# Shaping a minibinder against a DUF6883 domain

A phenylalanine sits in a loop of our target, a bacterial DUF6883 domain-containing protein, and side chains from two helices of a 90-residue minibinder gather around it.

Target sequence: MKRLPHLESAVIDARKITDYLLSPVHPYGRAKAQFFNRFGFALSAWEVLQEALQRHAQGGKVVKVEKTAFGTKYVIEGPLPTPDGRDPTLCAVWFLAKDKRAPHFVTAYPIRER

Starting binder: QITPEEFIRQMKDYLEEVVSGFDEELIKQMAKEFRRFAARNPELTQEFARILRRNIRAARRFLKEYIKKHPGSSAVEALKELDELLKIVQ

Folding the sequences together gives this model.
């Protein structure tokens, strides 16, 4: 099974959670916040989503590895552990820069809307 | 080695993904590579520029407000890199 390289050192910037994915005001994040809120994630407990995304990366399947002009893009698909237990399938994008050892979380989106 | 068309495809894909404003290293790499590309491919640069400007301006506006509330944040570096991308597509 393909895995994200250096998964144990993978980085999820807290600002990606608090000021993007769970932000009610970020211009590109608020629709994502509505999605995550529906499954029980909340800004008041933002660490729960950070942990869920780490577990998603551990348990999910790398479905795309693309070497690009900017570094290597990894796409992971798998169930997201959610507070309400519905565990929808999530697609997460990770990036490994050419001169870095740990991949960095970029964004996530649902694979299916219903 | 990638074609100019494949480079544009990769840039378009990443544009939809870096809109958080918190991907300083990725944005820096995008700006570096896009500078090279723009010098060699002015026509395709114009085709791409509109998408980049739109996405960057929205994220840039958000980051300015964020920095007011969080002085000294590393988000200042993300704002700088977004400004560099805007200069390339002017």

Every structure and binding outcome here is a computational estimate, and none has been measured. Each trial mutates the running best, initially the starting binder, and is compared with it. Mutations always refer to the binder.

## Helices 1 and 2 of the binder

Trial 1 makes G21T at the end of helix 1, where the glycine has no consistent contact with the target. Following G21T, the complex shows improved predicted binding, and the variant becomes the running best. The threonine rests against target Y20, and the binder shifts, bringing its E17 onto target V106 and its S20 onto target Y28. Filling an empty spot beside an aromatic ring probably helps, though the shift may contribute too.

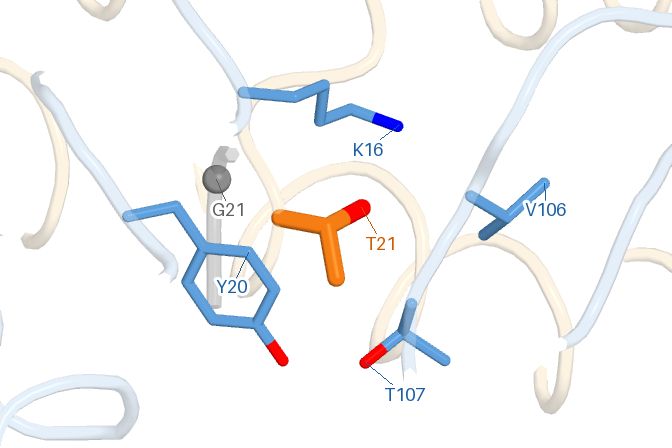
G21T near target K16, Y20, V106 and T107, with the old binder laid onto the new pose (old residue gray, new orange, target blue). Each close-up shows one of several predicted models, with close polar atoms joined by dashes; a bond that most other predictions lack is treated as absent in the text.

Trial 2 makes E25L/F34L in helix 2. Binder E25 forms a salt bridge with target K100, while binder F34 has no regular partner on the target. The variant is predicted to gain affinity, and both mutations are carried forward. Binder L25 lies against target H104, and binder L34 stays out of the interface. Elsewhere, binder F7 meets the loop phenylalanine, target F70, and binder Y14 gains a hydrogen bond to target T68. Leucine covering the histidine ring is a plausible cause, but neither mutation is tested alone.

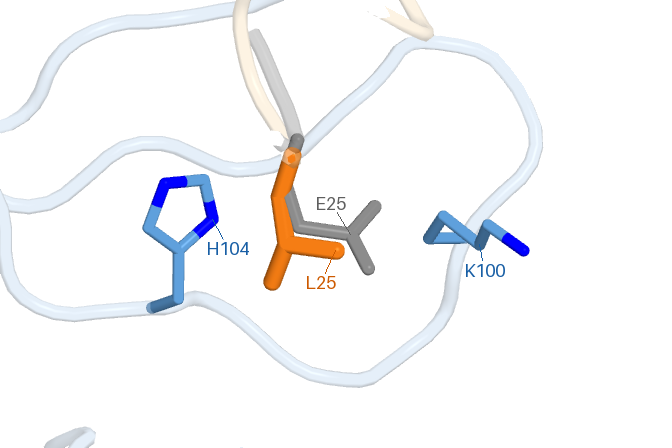
E25L beside target K100 and H104.

Trial 3 makes Q29E/E33M. Binder Q29 hydrogen-bonds to the backbone of target F70 and touches target F70, F95 and A97. Binder E33 also touches target F70, and pairs with target K98 near the acidic D99. In the prediction, this variant engages the target far less strongly than the running best, and it is dropped. No reliable arrangement of the complex emerges, so new contacts cannot be read. Glutamate cannot donate glutamine's hydrogen bond and methionine cannot form a salt bridge, and either loss might matter.

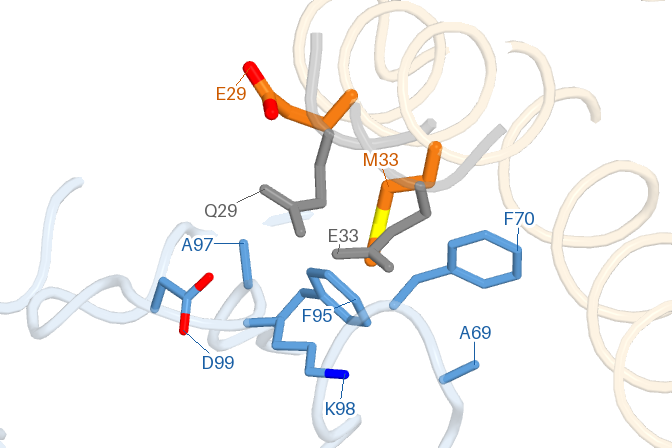
Q29E/E33M among target F70, F95, A97, K98 and D99.

## The target's R15 and K16

Trial 4 makes E77D in helix 4, where the glutamate only grazes target R15. Following E77D, computed binding is essentially unchanged, and the running best stands. The aspartate forms a salt bridge with that arginine, perhaps one too exposed to water to add much.

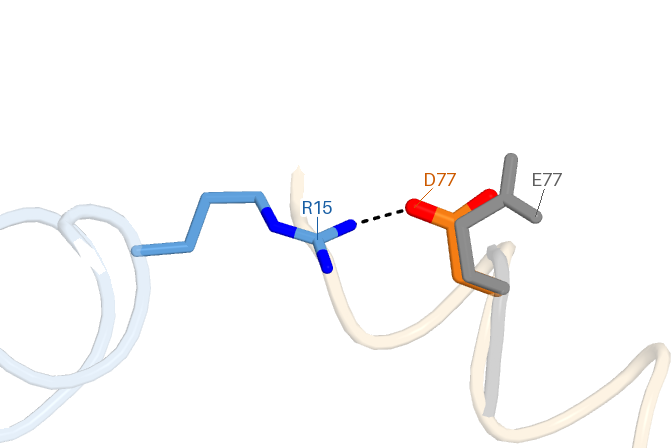
E77D beside target R15.

Trial 5 makes D23A in the loop between helices 1 and 2. The aspartate nestles against target K16 and H104, with a salt bridge to the first and a hydrogen bond to the second. The D23A variant is expected to lose much of its affinity and is set aside. It cannot be placed on the target with any certainty. Alanine can make neither polar bond, which suggests that these bonds anchor the loop.

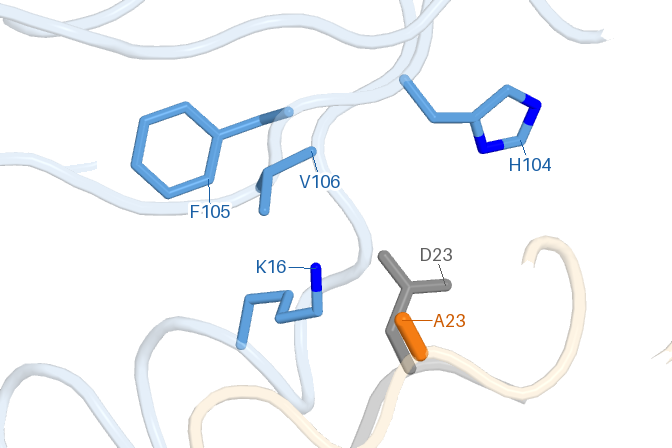
D23A near target K16, H104, F105 and V106.

## The target's F70 loop

Trial 6 makes M30I, changing a helix 2 methionine that leans on target F70. The variant is modelled to engage the target less strongly than the running best, so methionine stays. Isoleucine still touches the ring, and the contacts alone do not explain the loss. A stiffer, branched side chain may fit this space less well.

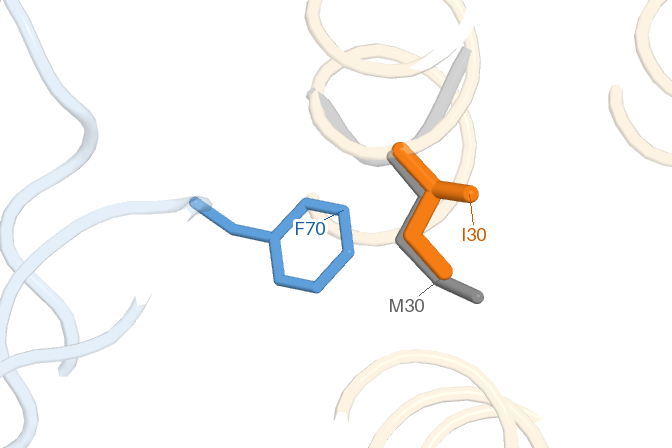
M30I beside target F70.

Trial 7 makes Q10L/E33Y. Binder Q10 touches target T68 and hydrogen-bonds to the backbone of target A69, while binder E33 contacts target F70 and K98. Following these mutations, predicted binding is severely impaired, and neither is kept. The complex has no dependable structure to inspect. As in trial 3, a bond to the loop's backbone and the salt bridge to target K98 are removed together, so polar contacts may help position the binder here, although their separate shares are unknown.

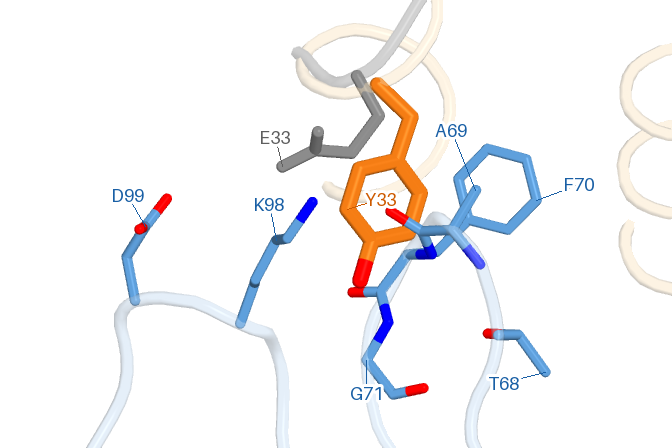
E33Y near target A69, F70, K98 and D99, with the variant laid onto the earlier design's pose.

## The target's strands and the helical edge of the site

Trial 8 makes E17L in helix 1. The glutamate forms a salt bridge with target K73 and lies against target V106, both in strands. The E17L variant is predicted to gain affinity and becomes the running best. Leucine keeps the valine contact and gives up the salt bridge. Binder Q10 now reaches target F70, while binder Y14 loses its hydrogen bond to target T68 and its contact with target K73. Burying a carboxylate means stripping away its water, and beside a valine that cost probably outweighs the charge pairing.

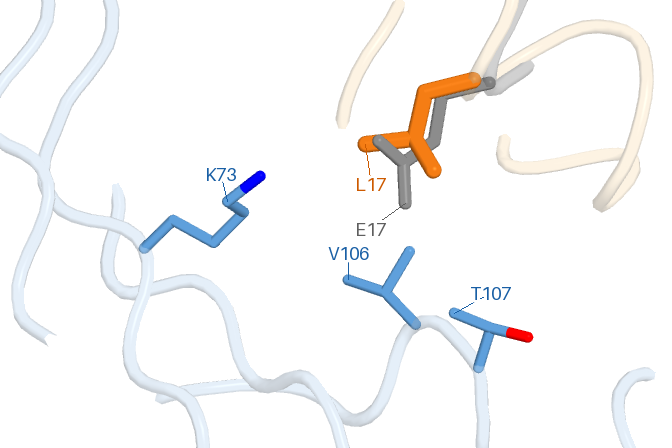
E17L among target K73, V106 and T107.

Trial 9 makes S73T in the loop before helix 4, where the serine just brushes target D19. The variant is computed to engage the target about as strongly as the running best and is not adopted. Threonine sits more fully against that aspartate, but a methyl group probably offers little to a charged partner.

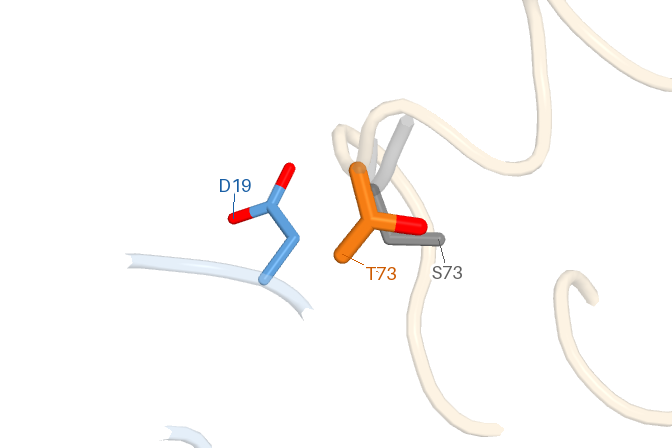
S73T beside target D19.

Trial 10 makes L17E/M30L. Binder L17 touches target V106, and binder M30 touches target F70. The variant is expected to lose a great deal of affinity and is discarded. The salt bridge to target K73 returns and binder L30 still meets target F70, but binder Q10 and Q29 lose touch with that ring. Undoing trial 8 likely explains part of the drop. The rest may reflect a preference for methionine at binder position 30, as M30I suggests.

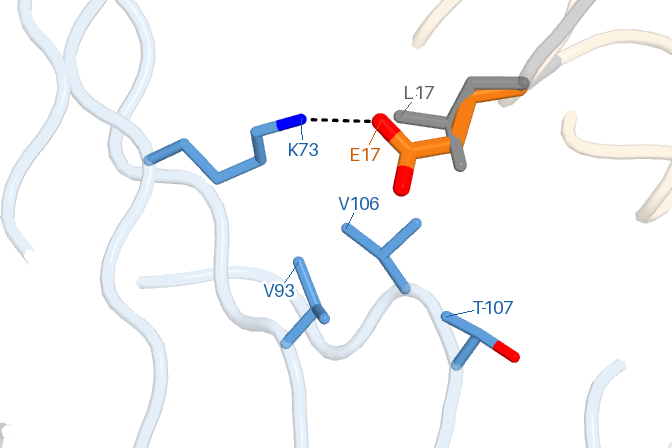
L17E among target K73, V93, V106 and T107.

## From the target's D13 to Y28

Trial 11 makes E77D again, now in the binder carrying L17, with the glutamate still only skimming target R15. Following the mutation, the complex shows much the same predicted binding, and the running best is retained. The salt bridge to the arginine appears once more. An added contact in a model need not mean added affinity.

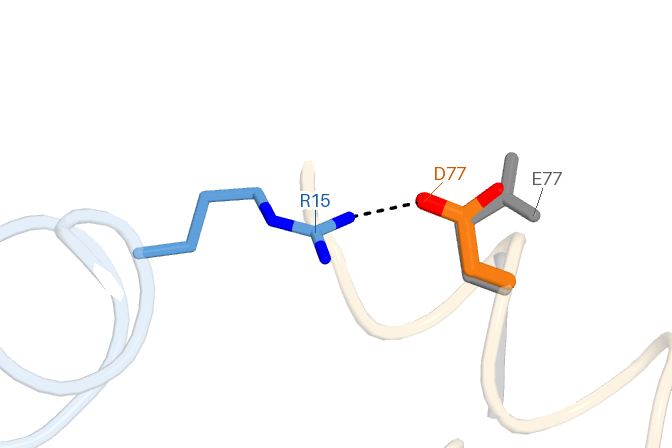
E77D next to target R15.

Trial 12 makes E24L/H70R. Binder E24 pairs with target R15 while lying near the like charge of target D13, and binder H70 rests on target V25. The variant is predicted to engage the target less strongly than the running best and is left behind. Binder L24 finds no lasting partner, binder R70 keeps the valine contact, and binder Q29 gains a hydrogen bond to target D99. The lost salt bridge is a reasonable suspect, though H70R cannot be excluded.

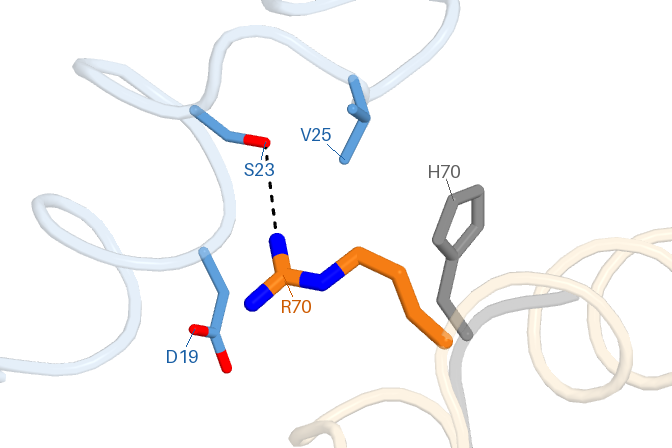
H70R near target D19, S23 and V25.

Trial 13 makes L17A/E24Y, replacing the leucine on target V106 and the glutamate paired with target R15. Following these mutations, modelled binding is greatly impaired, and the running best stands. Binder A17 no longer holds a target contact, and binder Y24 hydrogen-bonds to target D13 in place of the salt bridge. Binder D23 also loses its packing against target K16. Both the smaller side chain and the missing charge may contribute.

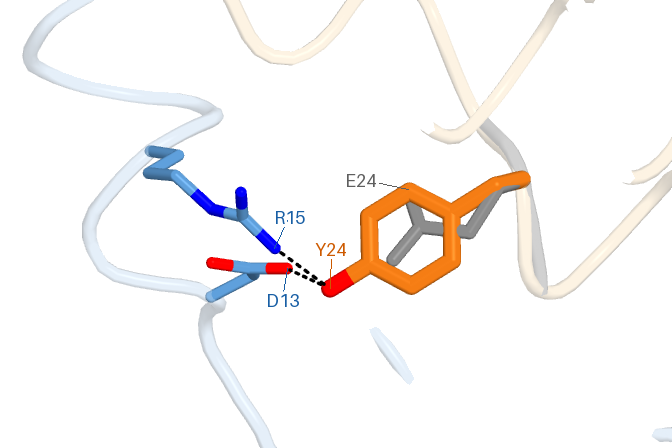
E24Y beside target D13 and R15.

Trial 14 makes F22W/F62W. Binder F22 lies against target H26, and binder F62, in helix 3, covers target P27 and Y28. The variant is expected to keep roughly the affinity of the running best, so the phenylalanines remain. The tryptophans hold the same partners. Binder T21 gains contacts with target V106 and T107, but backbone hydrogen bonds to target H26 and D19 disappear, so gains and losses may cancel.

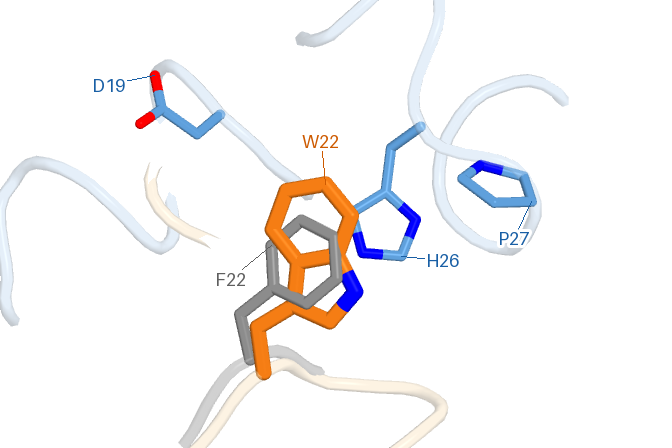
F22W near target D19, H26 and P27.

## Around the target's H104 and K73

Trial 15 makes D23S, changing the aspartate that bonds to target K16 and H104. In the prediction, the variant engages the target far less strongly than the running best, and it is not kept. Serine scarcely reaches the lysine and makes no bond to the histidine. Together with D23A, this suggests that the position needs the carboxylate's charge and reach, which a small polar group cannot supply.

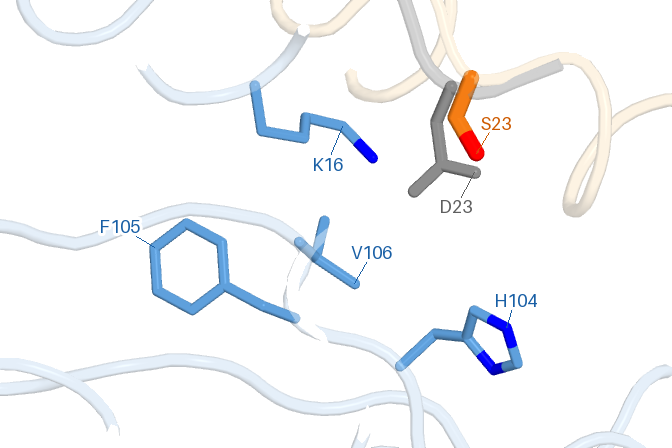
D23S near target K16, H104, F105 and V106.

Trial 16 makes Y14E/L17R. Binder Y14 hydrogen-bonds to target E66 and lies across target T68, F70 and F95, while binder L17 touches target V106. Following these mutations, computed binding is sharply impaired, and both are dropped. Binder E14 forms a salt bridge with target K73, but binder R17 puts a positive charge beside that same lysine. Lost nonpolar packing and this repulsion probably outweigh the new pairing.

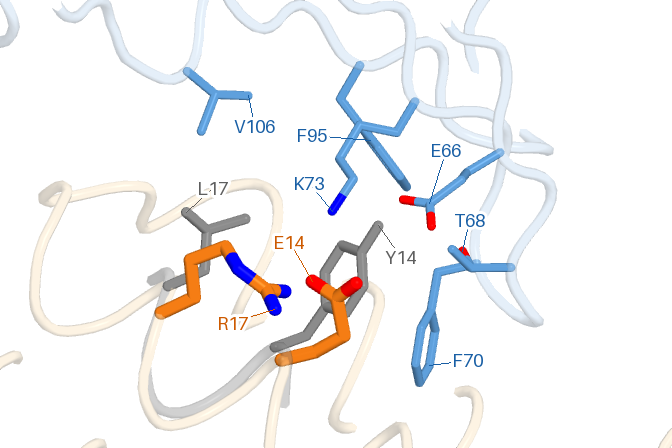
Y14E/L17R among target E66, T68, F70, K73, F95 and V106.

## The interface as a whole

The overall best is the design from trial 8, G21T/E25L/F34L/E17L. It is predicted to bind far better than the starting binder, and its interface is modelled with confidence.

Final binder: QITPEEFIRQMKDYLELVVSTFDELLIKQMAKELRRFAARNPELTQEFARILRRNIRAARRFLKEYIKKHPGSSAVEALKELDELLKIVQ

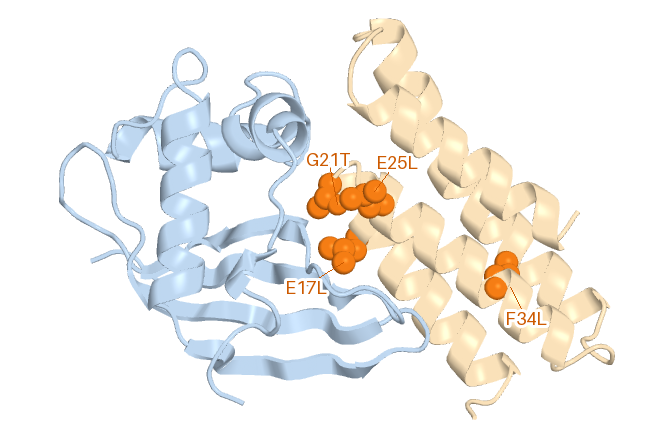
The final complex, with the target pale blue, the binder pale orange and the side chains changed by E17L, G21T, E25L and F34L as orange spheres.

The predictions favor nonpolar cover over the target's F70 and nearby strands. Binder F7, M11, Y14 and M30 surround that ring, with methionine preferred to isoleucine at position 30, and binder Y14 and L26 meet target F95. Leucine is preferred to glutamate at binder position 17, against target V106, and threonine to glycine at position 21, against target Y20. Binder L25 on target H104 also appears useful, though it is tested only alongside F34L.

Around this patch, the predictions favor specific polar partners, most clearly binder D23 with target K16 and H104. Paired mutations give less direct support for keeping the binder's Q10 and Q29 beside the target's F70 loop, its E33 near target K98 and its E24 near target R15. They argue against putting charges into the packed region at binder positions 14 and 17, or trading these polar partners for nonpolar bulk. Larger rings at binder positions 22 and 62, and extra edge contacts from positions 73 and 77, bring no predicted gain.